# Designing a nanobody against very short patch repair endonuclease

Target, bacterial very short patch repair endonuclease: MDVHSEKTRSFNMSQIKSKNTKPEEMVRKYLFKQGFRYRKNVKTLPGCPDIVLKKHSTVIFVNGCFWHVHEGCSLFKWPDSNKEFWERKLLGNRNRDRENIEKLKKMNWNVIIVWECELKKKTREKRLLHLCQEILIKKDE

Starting nanobody, numbered sequentially: QVQLQESGGGLVQAGGSLRLSCAVSGITVSKALMYWYRQAPGKQRELVAIILISGNTNYADSAKGRFTISRDNTKNTVYLQMDNLKPEDTAVYYCNAHDEVGDYWGQGTQVTVSS

Modelled complex:
Amino acid sequence: MDVHSEKTRSFNMSQIKSKNTKPEEMVRKYLFKQGFRYRKNVKTLPGCPDIVLKKHSTVIFVNGCFWHVHEGCSLFKWPDSNKEFWERKLLGNRNRDRENIEKLKKMNWNVIIVWECELKKKTREKRLLHLCQEILIKKDE
Amino acid sequence: QVQLQESGGGLVQAGGSLRLSCAVSGITVSKALMYWYRQAPGKQRELVAIILISGNTNYADSAKGRFTISRDNTKNTVYLQMDNLKPEDTAVYYCNAHDEVGDYWGQGTQVTVSS
């Protein structure tokens, strides 16, 4: 996707769609079906987590692989054009993500990242089953 | 009005078994997340087992392979079968239900495992 002068419009559309995206709704629907109840898009928490499970002291981010710099993933590739712009933008996002995660951990939240690539049809079921385990049995990290 | 009543606790020798029951009224166990927690003296309350609406179960590492959560929808009751009990399993065990309205707790049942 060319994001230059289409950039402002594409960026605005991307910002609008960064909430309640299809991957986000997939995760929310699965958790609701399992009996979890949660708040979504809580703006008072660092990073506005997509899903907040207060009973389990857990927040979940459902991240797009490009926007959040999921390196090593087939859905992420550094843009070939406007490298300086994209490098600044994407690394800025990654740094902000790291800062938000650290803030949430200091507030004693268990922080889970679900990447959009993990929700592809082949791996979706396994990832969502594992997500339930991560919510219920917190890991040391 | 939601009520949870645990029973089945008691004194048991290490290696023994107990089955805890949680009789539930005011909500349907098959339509809520049902949990077992425990709290040992001087320790924080910890999750032991959960049964999801789907029937899938999850266990704390300390309980895996020894404890089994189940439910009987006709009796609206949740169970925790505890096998190969160890002294470190000594605690008050609590039944817990969570839904859109609230977070409901039983009064607890004491389990004591002697060596």
């Amino acid at each position: 996707m060319d994001v230059h002068s289409e950039k402002t419009r594409s960026f605005n559309m991307s910002q609008i769609k960064s909430k309640n995206t299809k991957p986000e709704e997939m995760v929310r629907k699965y958790l609701f079906k399992q009996g979890f109840r949660y708040r979504k898009n809580v703006k008072t928490l660092p990073g506005c987590p997509d899903i907040v499970l207060k009973k389990h002291s857990t927040v979940i981010f459902v991240n797009g692989c490009f926007w959040h710099v999921h390196e090593g993933c087939s859905l992420f590739k550094w843009p070939d054009s406007n490298k300086e712009f994209w490098e600044r933008k994407l690394l800025g996002n990654r740094n902000r993500d790291r800062e938000n995660i650290e803030k949430l951990k200091k507030m004693n939240w268990n922080v889970i990242i679900v990447w959009e690539c993990e929700l592809k049809k082949k791996t979706r079921e396994k990832r969502l089953l594992h997500l339930c385990q991560e919510i219920l049995i917190k890991k040391d990290e | 009005q939601v009520q949870l009543q645990e029973s089945g606790g008691g004194l048991v020798q290490a290696g023994g078994s107990l089955r805890l029951s949680c009789a539930v009224s005011g909500i349907t166990v098959s339509k809520a997340l049902m949990y077992w927690y425990r709290q040992a003296p001087g320790k924080q309350r910890e999750l032991v087992a959960i049964i999801l609406i789907s029937g899938n179960t999850n266990y704390a590492d300390s309980a895996k392979g020894r404890f089994t959560i189940s439910r009987d929808n006709t009796k609206n009751t949740v169970y925790l079968q505890m096998d190969n009990l160890k002294p470190e399993d000594t605690a008050v065990y609590y039944c817990n239900a969570h839904d859109e309205v609230g977070d409901y707790w039983g009064q607890g049942t004491q389990v004591t495992v002697s060596s």

All structures and outcomes here are computed predictions, with no experiment behind them.

## CDR1 and CDR2

Problem 1. What does Leu33Asn + Ile53Asp, spanning the binder's CDR1 and CDR2 loops, do to the starting design?

Solution. Predicted binding is much weaker. Binder Leu33 rests against target Gly35 and Phe36, and Ile53 against target Gln34 and Gly35. The variant cannot be placed reliably, perhaps because polar groups are costly to bury here.

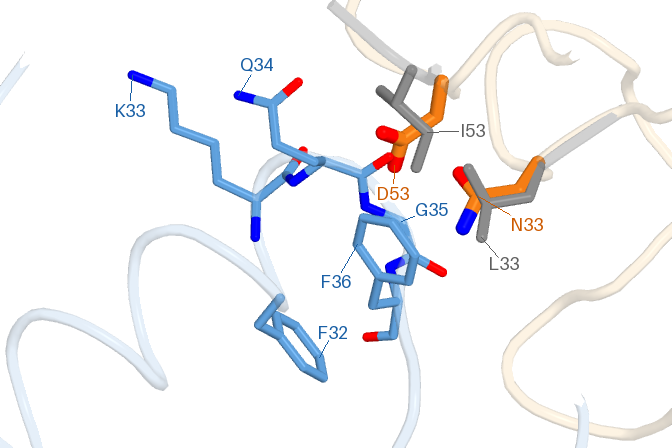
Leu33Asn + Ile53Asp overlaid on the earlier pose, with old side chains gray, new ones orange and target Phe32 through Phe36 blue. Dashes in these pictures mark polar contacts in a single prediction; some don't hold up in repeat predictions, and the text doesn't count them.

Problem 2. How does Asn58Phe in CDR2 fare?

Solution. The modelled interface improves greatly, and this becomes the current lead. Asparagine touches only target Leu136, whereas phenylalanine also reaches Leu129, Cys132 and Gln133. The ring probably suits this largely nonpolar helix face. Binder Asn56 also gains contact with target Leu129.

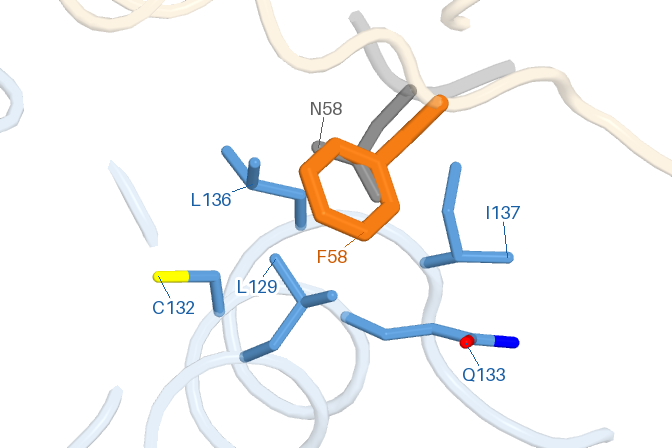
Asn58Phe beside target Leu129, Cys132, Gln133 and Leu136.

Problem 3. What follows from Tyr35Trp in CDR1?

Solution. Predicted affinity is far lower. Tyrosine lies against target Lys55 and His56, hydrogen-bonding to the histidine. Tryptophan is bulkier and lacks the hydroxyl, which may explain why no dependable binding arrangement emerges.

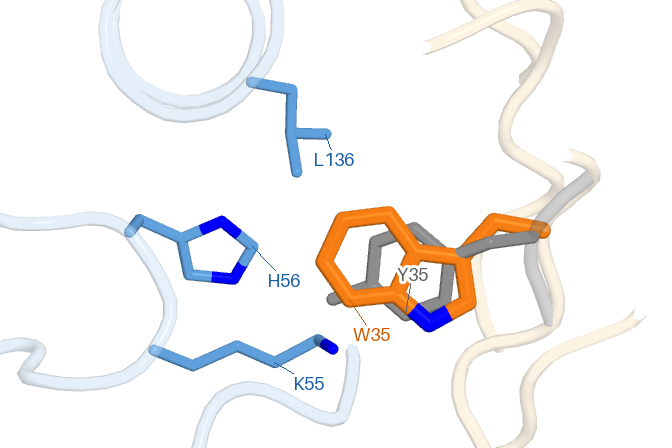
Tyr35Trp overlaid on the earlier pose near target Lys55, His56 and Leu136.

## CDR3 and the neighbouring loops

Problem 4. What happens with Asp99Phe + Asp103Asn in CDR3?

Solution. Computed binding goes down sharply. Binder Asp103 forms a salt bridge with target Lys55, which neutral asparagine only grazes. Position 99 goes from brushing target Arg37 to having no stable partner. Binder Val101 gains a backbone hydrogen bond to the lysine, but Tyr35 and Asn96 lose their hold on it. The missing charge is a plausible cause, though this round cannot isolate it.

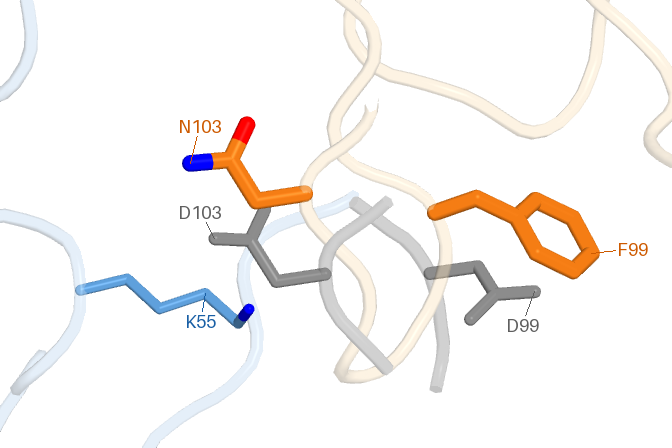
Asp99Phe + Asp103Asn with target Lys55.

Problem 5. Does Ile53Thr in CDR2 alter the prediction?

Solution. Predicted binding is essentially unchanged, so the current lead keeps isoleucine. Threonine preserves the backbone bond to target Gln34 and adds hydrogen bonds to the target backbone from Lys33 to Gly35, while binder Asn56 leaves target Leu129. The new bonds may merely repay the cost of shedding water.

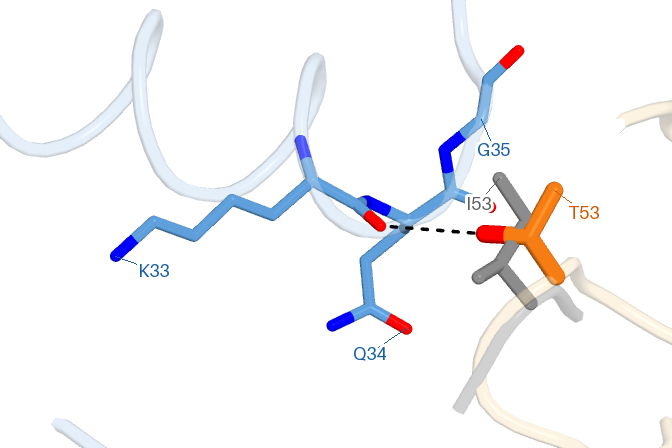
Ile53Thr beside target Lys33, Gln34 and Gly35.

Problem 6. What is the effect of Tyr35Lys + Phe58His, in CDR1 and CDR2?

Solution. The variant is predicted to bind far more weakly, and its placement is uncertain. Lysine would bring positive charge to where tyrosine meets target Lys55, and histidine is more polar than the ring covering target Leu129 and Leu136. Either could be responsible.

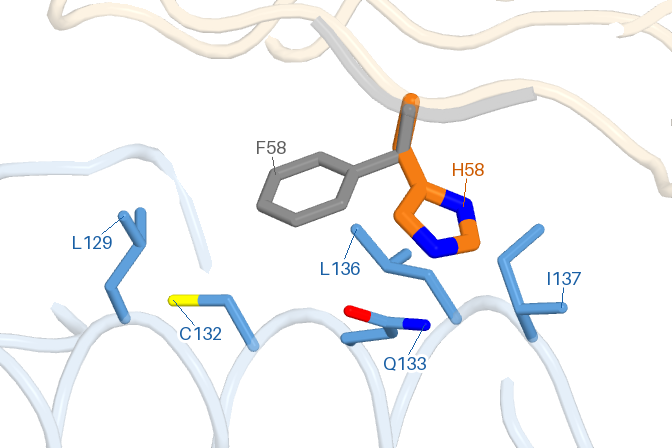
Phe58His overlaid on the earlier pose near target Leu129, Cys132 and Leu136.

Problem 7. How does Phe58Asn + Glu100Asp, in CDR2 and CDR3, compare with the current lead?

Solution. The modelled interface deteriorates severely. Position 58 retreats to target Leu136 alone, while position 100 still touches target Arg37. Since this undoes round 2, the lost ring probably accounts for much of the drop.

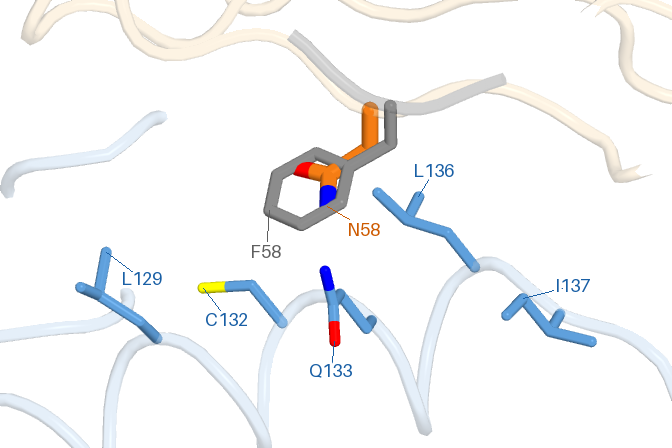
Phe58Asn beside target Leu129, Cys132, Gln133 and Leu136.

Problem 8. What about Tyr35Gln in CDR1?

Solution. Predicted affinity is much lower, with no trustworthy pose. Glutamine can form hydrogen bonds, but apparently cannot substitute for tyrosine's rigid ring and hydroxyl against target Lys55 and His56.

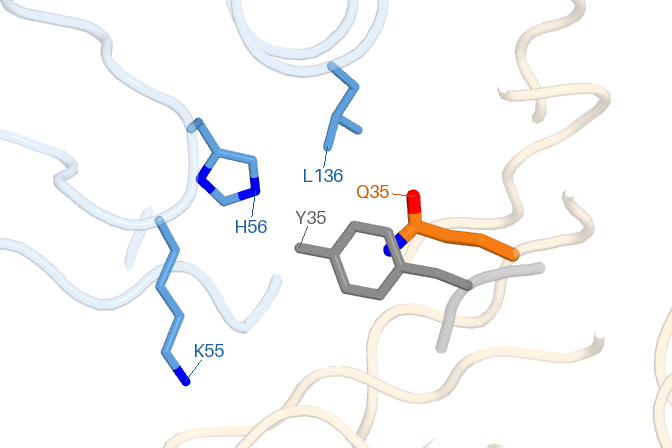
Tyr35Gln with target Lys55, His56 and Leu136.

Problem 9. What comes of Ile53Val + His98Tyr, in CDR2 and CDR3?

Solution. Predicted binding is stronger, and both replacements join Phe58 in the current lead. Histidine touches only target Lys55; tyrosine also reaches Phe36 and Arg37 and hydrogen-bonds to the arginine's backbone. Valine keeps the backbone bond to target Gln34 but gives up Gly35. Tyrosine's longer reach is a likely explanation, although neither replacement is tested alone.

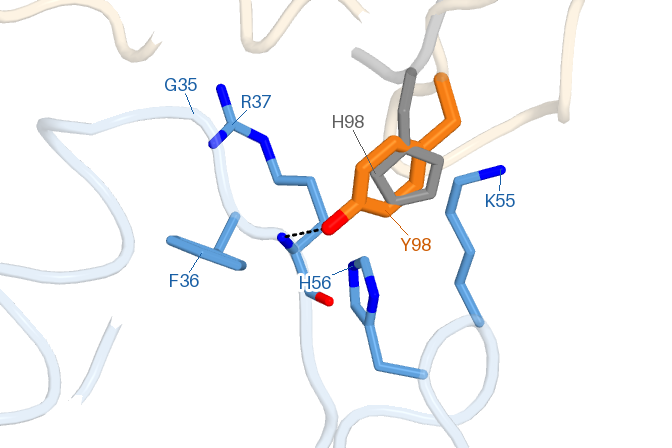
His98Tyr beside target Phe36, Arg37 and Lys55.

## Around target Gln34 to Arg37

Problem 10. How does the binder respond to Leu52Ile + Asp99Arg, in CDR2 and CDR3?

Solution. Computed binding goes down steeply. Binder Leu52 nestles among target Gln34, Phe36 and Cys132, while the differently branched isoleucine reaches only Gln34. The new arginine sits near target Arg37, whose backbone loses its bond to binder Tyr98. Poorer fit and charge repulsion may both contribute.

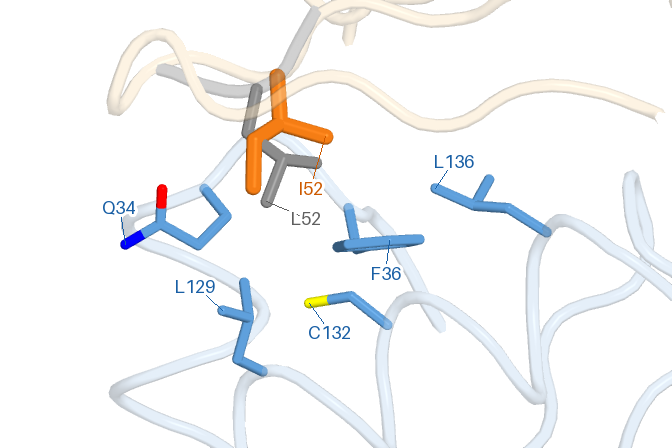
Leu52Ile with target Gln34, Phe36 and Cys132.

Problem 11. What does Leu33Val + Ser54Val do in CDR1 and CDR2?

Solution. Predicted affinity is lower. The shorter side chain at 33 keeps target Gly35 but misses Phe36. Position 54 trades hydrogen bonds to target Gln34 for packing against Lys33 and Gln34, and binder Tyr98 loses its bond to target Arg37. The added packing seems insufficient compensation.

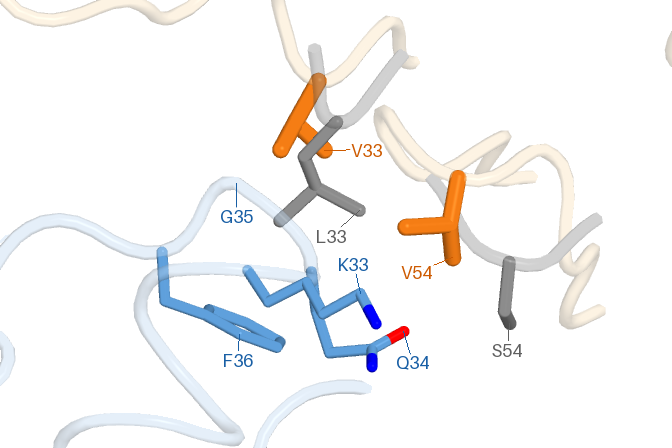
Leu33Val + Ser54Val beside target Lys33 through Phe36.

Problem 12. What is the result of Leu52His + Asp103Asn, in CDR2 and CDR3?

Solution. This variant is predicted to bind much more weakly and has no well-defined position on the target. Histidine would put a polar ring by target Phe36 and Cys132, while asparagine cannot keep the salt bridge to target Lys55. Both could matter.

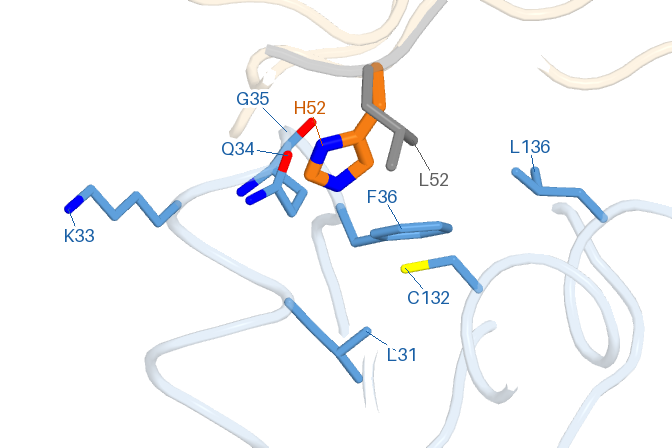
Leu52His overlaid on the earlier pose near target Gln34, Phe36 and Cys132.

Problem 13. And Val53His + Asp103Thr, in the same loops?

Solution. Predicted binding is far weaker. Histidine is larger than the valine beside target Gln34, and threonine removes the charge paired with target Lys55. Without a reliable model of the complex, contacts cannot separate their effects.

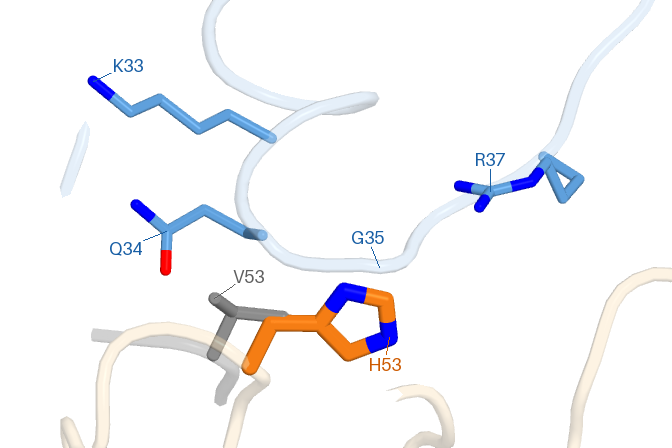
Val53His with target Lys33, Gln34, Gly35 and Arg37.

## The target's helices and basic side chains

Problem 14. How does Leu52Asn + Phe58Gln in CDR2 turn out?

Solution. Computed binding goes down markedly, leaving the pose unresolved. The original side chains cover target Phe36 and the helix face around Cys132. Amides probably offer too little nonpolar surface to replace them.

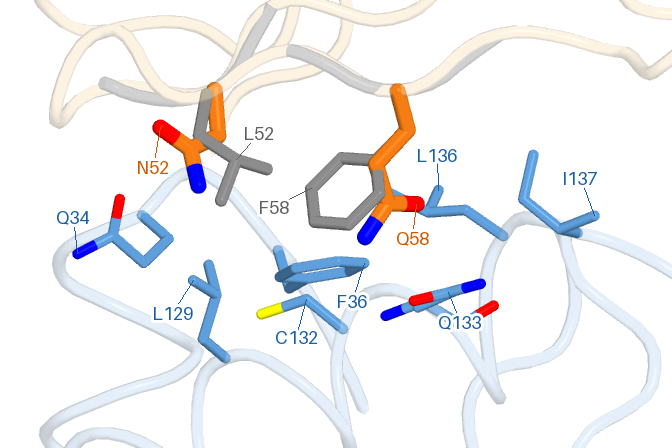
Leu52Asn + Phe58Gln overlaid on the earlier pose near target Phe36, Cys132 and Leu136.

Problem 15. What changes with Asp99Glu + Glu100Asp in CDR3?

Solution. The modelled interface deteriorates. Position 99 still only skims target Arg37. The shorter acid at 100 keeps its salt bridge to that arginine but no longer lies against it, and binder Tyr98 loses its bond to the arginine's backbone. Side-chain length appears to matter even when charge is conserved.

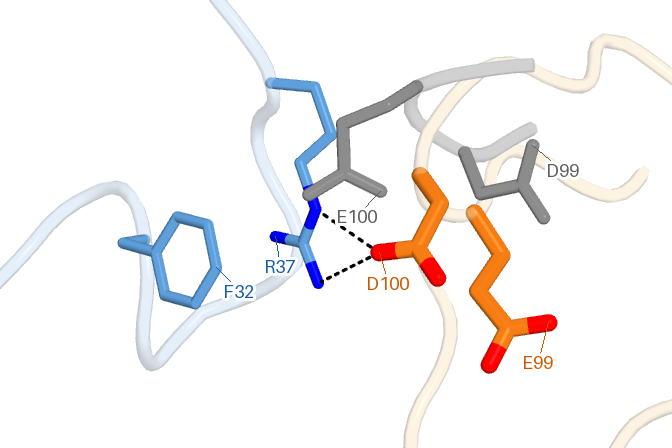
Asp99Glu + Glu100Asp with target Phe32 and Arg37.

Problem 16. What does Leu33Val + Tyr35Arg in CDR1 bring?

Solution. Predicted affinity is far lower, and no convincing complex forms in the model. Valine misses target Phe36 in round 11 and may do so here. Arginine replaces the tyrosine bonded to target His56 and could repel target Lys55.

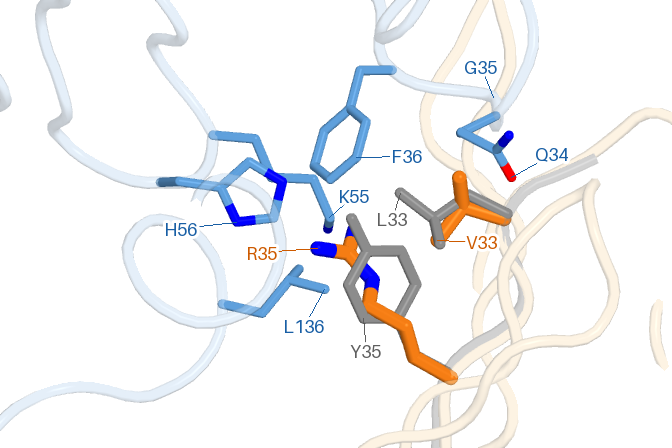
Leu33Val + Tyr35Arg overlaid on the earlier pose near target Phe36, Lys55 and His56.

Problem 17. How does Asp103Val in CDR3 fare?

Solution. Predicted binding is much weaker. The salt bridge to target Lys55 disappears, and valine finds no lasting contact. As in round 4, binder Tyr35 and Asn96 release that lysine, and position 53 loses its backbone bond to target Gln34. This single replacement suggests that the aspartate steadies the wider interface.

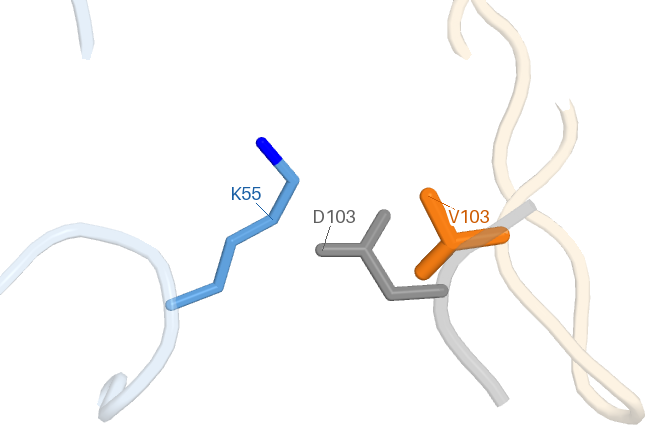
Asp103Val with target Lys55.

Problem 18. What happens with Ile50Glu + Leu52Thr in CDR2?

Solution. The variant is predicted to bind far more weakly, with its orientation in doubt. Binder Ile50 touches target Leu136, where a charge would probably be costly to bury, and threonine may be too short to reach target Phe36 and Cys132 as leucine does.

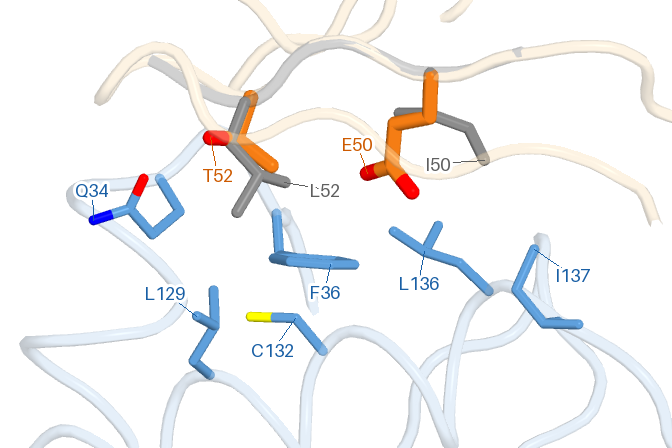
Ile50Glu + Leu52Thr overlaid on the earlier pose near target Phe36, Cys132 and Leu136.

## The whole interface

The best design carries Ile53Val + Asn58Phe + His98Tyr and is predicted to bind far more tightly than the start.

Its sequence: QVQLQESGGGLVQAGGSLRLSCAVSGITVSKALMYWYRQAPGKQRELVAIILVSGNTFYADSAKGRFTISRDNTKNTVYLQMDNLKPEDTAVYYCNAYDEVGDYWGQGTQVTVSS

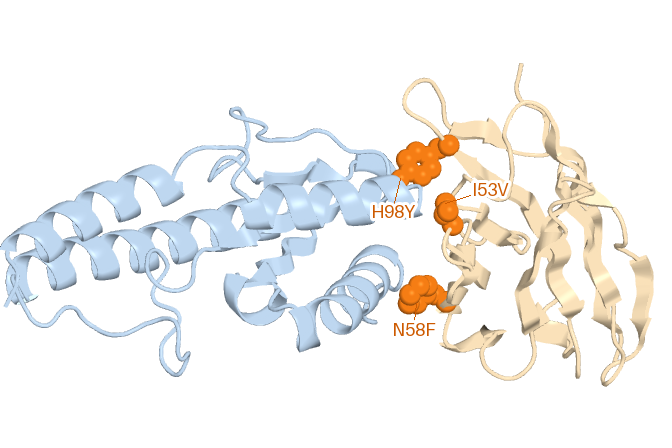
The final complex, with the target pale blue, the binder pale orange and side chains that differ from the start as orange spheres.

The predictions favor nonpolar cover for target Phe36 and the helix face from Leu129 to Leu136: phenylalanine at binder position 58, supported by Leu33, Ile50 and Leu52. Around target Lys55 and His56, they favor tyrosine at binder position 35 and aspartate at 103. Near target Arg37, the preferred design has binder Tyr98 and the longer acid, Glu100. Binder Ser54 hydrogen-bonds to target Gln34, while position 53 bonds through its backbone and accommodates isoleucine, threonine or valine.

They disfavor replacing binder Tyr35 or removing the charge at 103. Mostly on the evidence of paired replacements, they also argue against polar or shorter side chains on the nonpolar patch, and against positive charges beside target Arg37 or Lys55.